Designing a minibinder against a YybH family protein

The target was a YybH family protein from an unclassified Thioalkalivibrio.

Target sequence: MATFPSPQSAEAAFYEAFQAGDPQGMREVWHDSDECVCIHPGGERLQGTDVILESWDDILPGMRGVVVHRTQVTAIPGDDLVLHVLRENLYVHGERRGVMLATNGYRQVGDSWRMVLHHASPDPEPAPEWPTGGMH

Starting binder sequence: DFLERLRRLVSEFIRLLEIRKKLGEENFVLKFMIGYIYIQLMKLKRNSKNQSPEEKELFKKFRKAVEEAREDEKKKRQ

In silico complex, binder last:
Amino acid sequence: MATFPSPQSAEAAFYEAFQAGDPQGMREVWHDSDECVCIHPGGERLQGTDVILESWDDILPGMRGVVVHRTQVTAIPGDDLVLHVLRENLYVHGERRGVMLATNGYRQVGDSWRMVLHHASPDPEPAPEWPTGGMH
Amino acid sequence: DFLERLRRLVSEFIRLLEIRKKLGEENFVLKFMIGYIYIQLMKLKRNSKNQSPEEKELFKKFRKAVEEAREDEKKKRQ
């Protein structure tokens, strides 16, 4: 079982599993709890880790070849619960093909941070700005 | 219930396909949403037994919508 020492490392693992289409990586990042909630764009509200991971098993095969650039990350800090609000810029073959707004929640479970919330929806105002400027 | 969920998913699937037809095919978020609902509908179809007349009609609408979307994709490639 992988250990994520920070919310940032759990988030990186989530998007790595997403981009790789990796169901095992996705399973490792989610907390095993009935408190977990996932809402996919245009989708139903899913509650509980088993239902959530089943939905990722459905989604992940279609994600191979998609690269996610995270921008405009806002961290809302807390002791054992942290929220990140961010934009997911989805690239296919080097071109941005979509933007989603996401709220991700991470809870500290022992020595590891694990995902307890993923809520994504289409971005109604896709920014025209290219993310290369964010390297500063 | 199964029938209410089937009605809602078929309706949403058709609605999203109409939006895609109007916007073109380059919206990945829309593609994602359509694909996910398609998978959920295929699961409902596999698990369906002794379909009522309404269930049969809803699955027919789903099948027709899929066939039309595939034809639209072929035309747009050339």

Nothing here was measured experimentally; every structure and binding effect is a computational prediction.

Candidate 1. What R8->V + E26->M + Y36->F + I39->E produced was much weaker predicted binding, with no reliable pose. In the starting binder, R8 formed a salt bridge with target E44, Y36 lay against target H40, S55 and I59, and I39 rested on target D58. Removing a favorable charge pair while putting a carboxylate beside D58 may have hurt, though the substitutions were not tested separately.

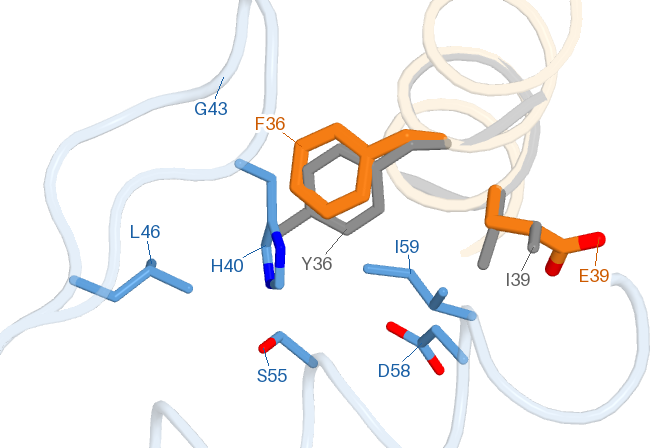
Y36->F and I39->E laid onto the earlier pose near target H40, S55, D58 and I59, with old side chains gray, new ones orange and target residues blue. Dashes in these pictures mark polar contacts in a single prediction; the text follows the consensus of the predictions, so the two can differ.

Candidate 2. From what the model said, R5->Y + N27->Q + V29->T + K43->R likely diminished binding greatly. The binder's R5 had paired with target E44, V29 had nestled against target G98, M100 and P122, and K43 had bridged target E54 and D58. Tyrosine gave up a charge and threonine brought a hydroxyl to a nonpolar patch, but with no dependable pose the cause remained open.

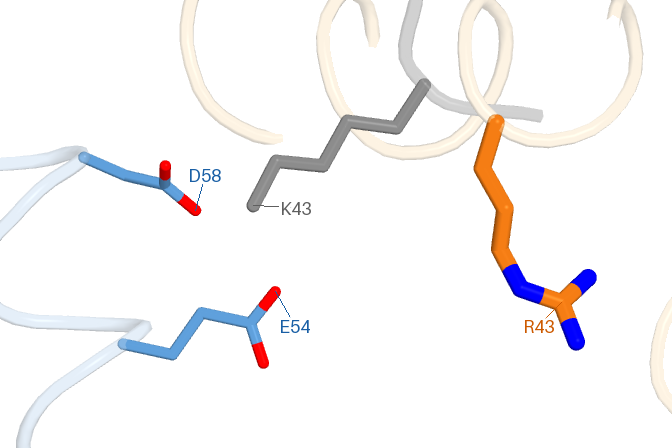
K43->R laid onto the earlier pose beside target E54 and D58.

Candidate 3. In this binder, K43->W sharply reduced predicted binding. The lysine had formed salt bridges with the target's E54 and D58, and with tryptophan the model could not place the binder convincingly. A bulky, neutral ring was presumably a poor replacement for a flexible positive group facing an acidic surface.

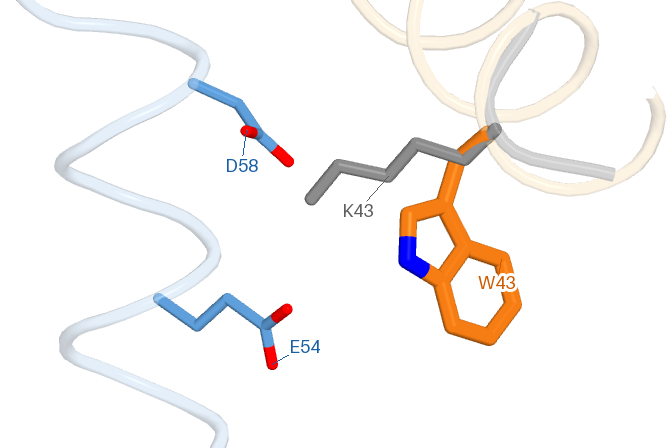
K43->W laid onto the earlier pose beside target E54 and D58.

Candidate 4. The computed affinity conferred by M33->Q trailed that of the incumbent, still the starting design. The methionine had lain against target P41, G42 and P122, and the variant had no trustworthy pose. Glutamine has a similar length, so its polar amide was the likely problem next to proline rings.

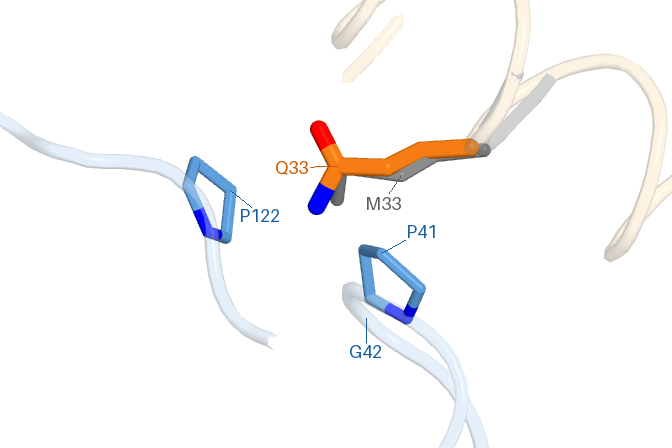
M33->Q with target P41, G42 and P122.

Candidate 5. F28->L + F32->I + M33->L + Q40->I produced far weaker predicted binding and left the pose uncertain. The binder's F28 had packed against target M63, V66, L90 and R97, and F32 against target P41, I59, M63 and M100. Its M33 had covered the prolines, and Q40 had hydrogen-bonded to target D58. The replacements were all hydrophobic, suggesting that nonpolar character alone was not enough across these positions.

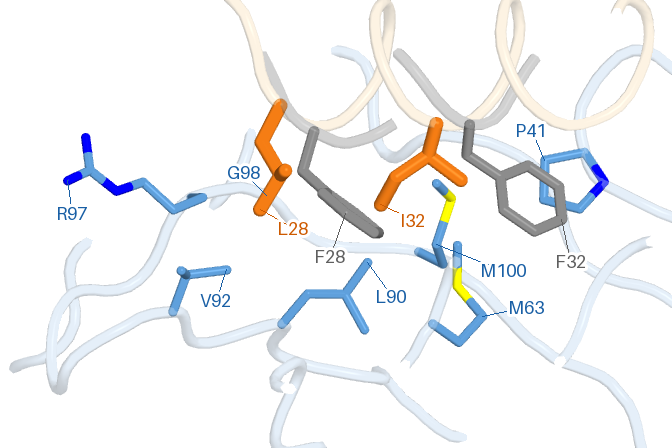
F28->L and F32->I among target P41, M63, L90, V92, R97 and M100.

Candidate 6. According to the model, F32->Y likely enhanced binding. The ring kept its contacts with target P41, I59, M63 and M100, added target F18 and H40, and gained a hydrogen bond to H40. The binder's M33 lost touch with target G42. Tyrosine seemed to suit a largely nonpolar pocket that also offered a partner for its hydroxyl, and this design became the incumbent.

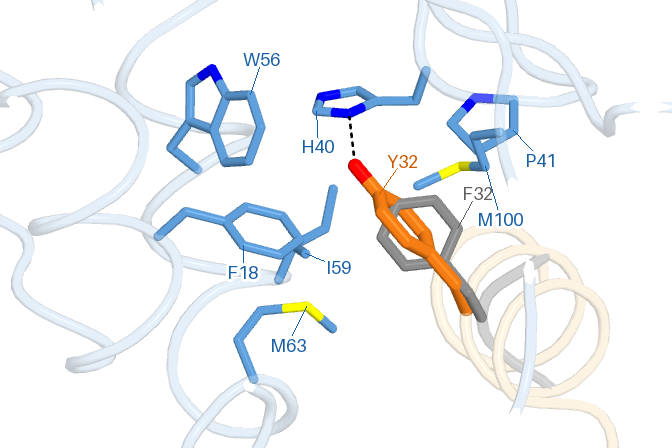
F32->Y among target F18, H40, P41, I59, M63 and M100.

Candidate 7. F28->W reduced predicted binding. Tryptophan preserved the backbone hydrogen bond to target R97 and the packing on target V66, L90 and R97, but lost the phenylalanine's contacts with target M63 and V92. The binder's Y32 also stopped packing against target H40. The larger ring probably fitted less well and disturbed its neighbor.

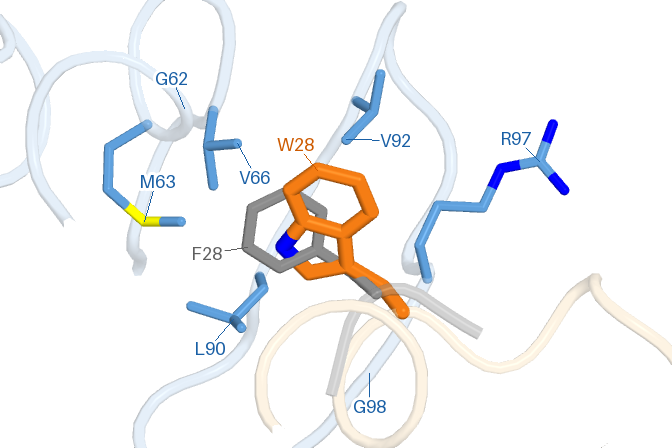
F28->W near target M63, V66, L90, V92 and R97.

Candidate 8. The modelled affinity with Q40->E fell far short of the incumbent's. The binder's glutamine had hydrogen-bonded to target D58, whereas the glutamate variant found no convincing pose. Shape hardly changed, but a hydrogen-bond donor became a negative charge, which D58 would be expected to repel.

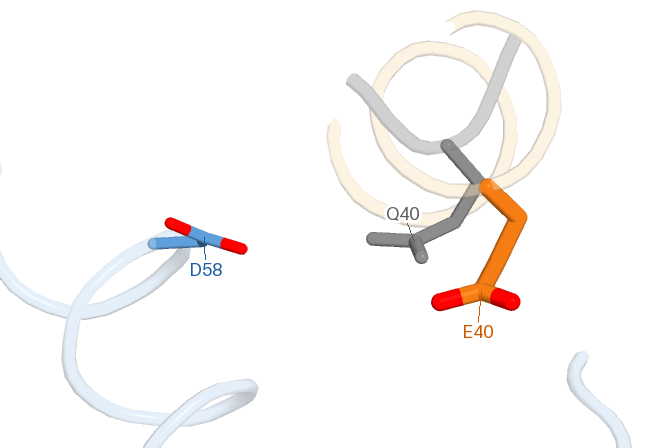
Binder Q40->E beside target D58.

Candidate 9. What Y36->R produced was much weaker predicted binding. The tyrosine had packed on target H40 and I59, and arginine left the binder without a reliable placement. Despite the acidic target residues nearby, a long charged chain apparently could not stand in for a ring on this surface.

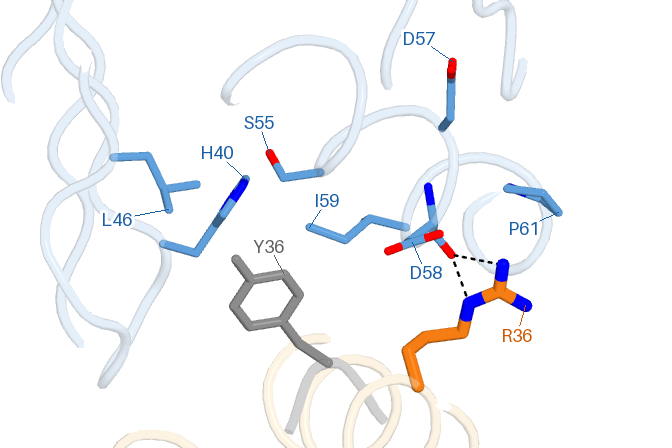
Y36->R near target H40, L46, S55, D58 and I59.

Candidate 10. From what the model said, F28->L + G35->R + K45->Q + K60->A likely enhanced binding. The binder's L28 gave up target M63 but kept V66, L90, V92 and the backbone hydrogen bond to R97. Where glycine had made no lasting contact, R35 hydrogen-bonded to the backbone of target D58 and lay against target G62. Binder positions 45 and 60 made no steady contact before or after. The arginine's added reach was a plausible contributor, though it was not isolated, and all four substitutions passed into the new incumbent.

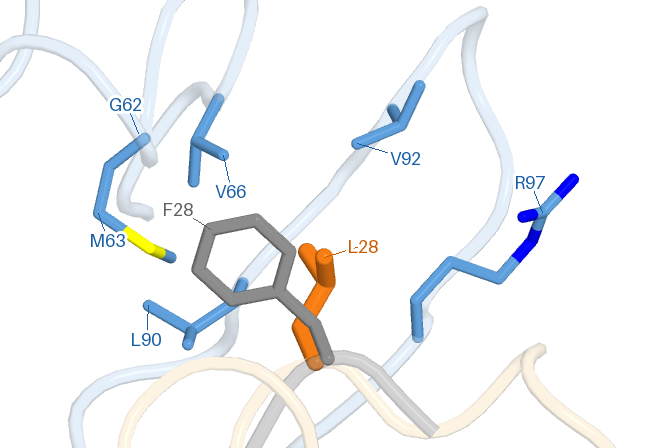
F28->L near target M63, V66, L90, V92 and R97.

Candidate 11. In this binder, E26->V + V29->Y + K31->H + Y32->V greatly reduced predicted binding, and no dependable pose emerged. The binder's E26 and K31 had only grazed the target, but V29 had sat against target G98, V99, M100 and P122, and Y32 had filled the pocket by target H40. Crowding the first site while underfilling the second could explain the loss.

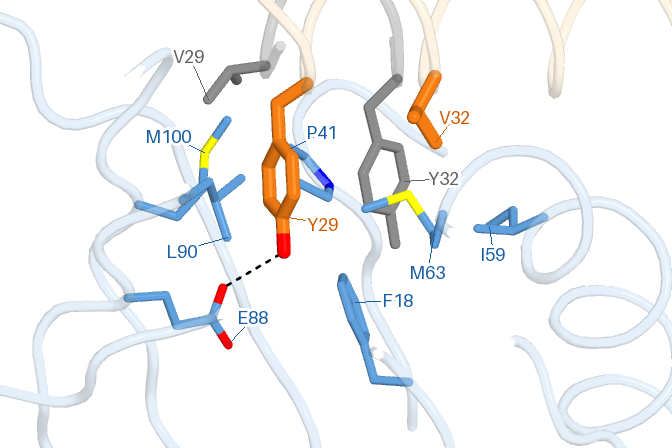
V29->Y and Y32->V near target F18, P41, I59, M63 and M100.

Candidate 12. The predicted affinity conferred by Y36->H roughly equaled that of the incumbent, which was retained. Histidine packed on target H40 and I59 as tyrosine had, and the binder's Q40 gained a hydrogen bond to target E44. Set beside the arginine result, this suggested that a flat ring mattered here.

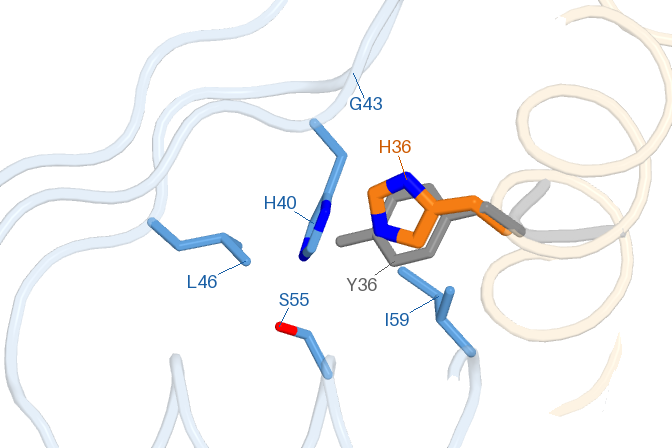
Y36->H near target H40, G43, L46 and I59.

Candidate 13. R8->N + L16->Q + L23->K + L30->Q gave weaker predicted binding. None of these binder positions held a steady target contact before or after, including R8, whose initial salt bridge was already gone. The binder's L28 lost target V92, but the contacts explained little. Replacing three leucines with polar residues may have loosened the binder's own helical packing.

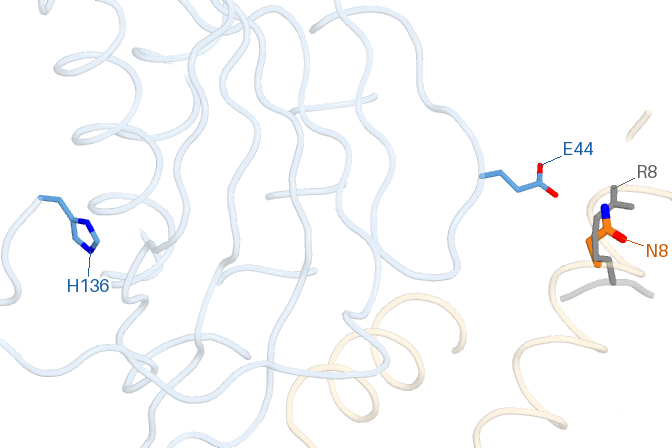
R8->N with target E44 and H136.

Candidate 14. The model indicated that L28->D likely diminished binding severely. Leucine had packed on target V66, L90, V92 and R97, and the aspartate variant could not be placed with confidence. Even with R97 close by, pressing a carboxylate against this hydrophobic patch probably cost too much in lost hydration.

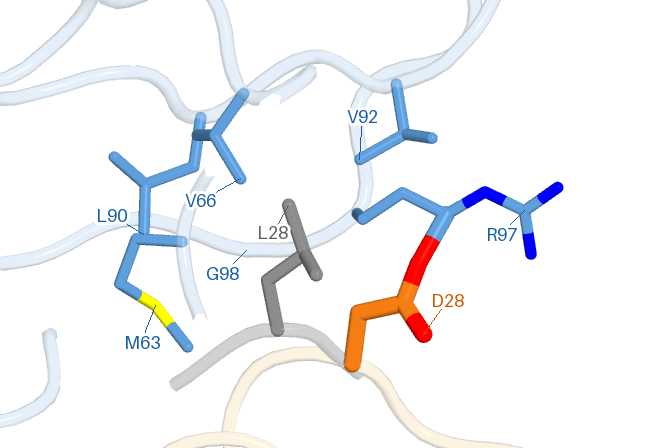
L28->D near target V66, L90, V92 and R97.

Candidate 15. I37->H boosted predicted binding. Isoleucine had made no steady contact and histidine merely brushed target G42, so the main changes lay elsewhere. The binder's L9 now packed on target E44, R35 reached target I59, and Y36 left I59 and hydrogen-bonded to the backbone of E44. The benefit was probably indirect, through a small adjustment in how the binder sat. This design became the incumbent.

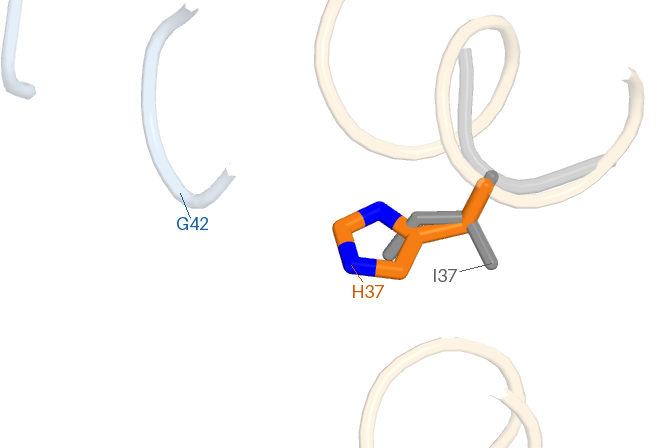
I37->H beside target G42.

Candidate 16. The computed affinity with Y36->S trailed the incumbent's by a wide margin. Tyrosine had packed on target H40 and G43 and hydrogen-bonded to target E44, including its backbone. Serine only skimmed target H40 and I59. It kept a hydroxyl, but apparently lacked the reach and the flat packing surface that a ring provided.

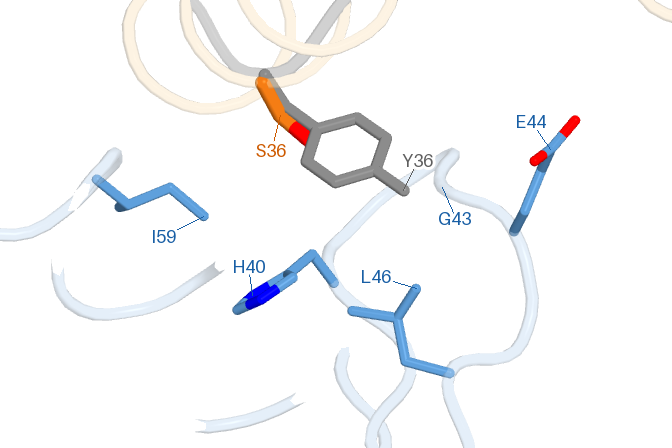
Y36->S near target H40, G43, E44 and I59.

Candidate 17. What Y32->I + R35->I + H37->Q + I39->R produced was far weaker predicted binding. The binder's I32 kept target P41, I59 and M63 but lost F18, M100 and H40, while I35 lost the hydrogen bond to the backbone of target D58. Binder L9 and Y36 also let go of target E44. R39 still packed on D58, Y36 regained I59, and Q37 and K31 made new hydrogen bonds to the backbones of target G42 and G62, respectively. These gains seemingly could not offset the losses.

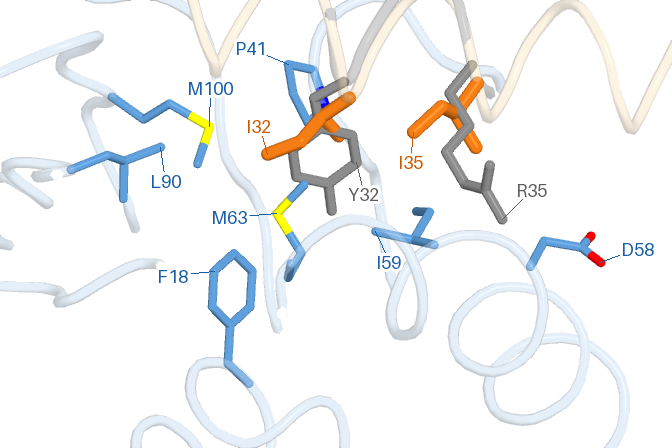
Y32->I and R35->I near target F18, P41, D58, I59, M63 and M100.

The best design overall was candidate 15, carrying F28->L + F32->Y + G35->R + I37->H + K45->Q + K60->A. It was predicted to bind far better than the starting design, with a confidently modelled interface.

Final binder sequence: DFLERLRRLVSEFIRLLEIRKKLGEENLVLKYMIRYHYIQLMKLQRNSKNQSPEEKELFAKFRKAVEEAREDEKKKRQ

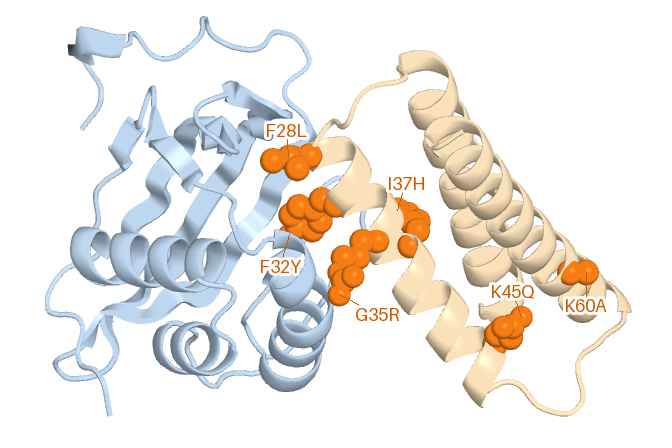
The whole final complex, with the target pale blue, the binder pale orange and side chains that differ from the start shown as orange spheres.

The predictions favored an interface carried mainly by the binder's second helix. At its center, they favored tyrosine at binder position 32, filling the pocket of target F18, P41, I59, M63 and M100 and hydrogen-bonding to H40. Around it they favored nonpolar side chains of moderate size: leucine or phenylalanine at 28 against target V66, L90 and V92, valine at 29 against M100 and P122, and methionine at 33 against the prolines. Position 36 called for a ring, with histidine about matching tyrosine when tested.

Along the target's acidic edge, the best design placed binder K43 by E54 and D58, R35 by the backbone of D58, and R5 by E44, although the evidence for the arginines came only from combined substitutions. Histidine at binder position 37 appeared to help indirectly.

The predictions disfavored acids at binder positions 28 and 40, tryptophan at 28 or 43, glutamine at 33, and arginine or serine at 36. With less certainty, they also argued against small branched residues at 32 and against making several leucines outside the interface polar at once.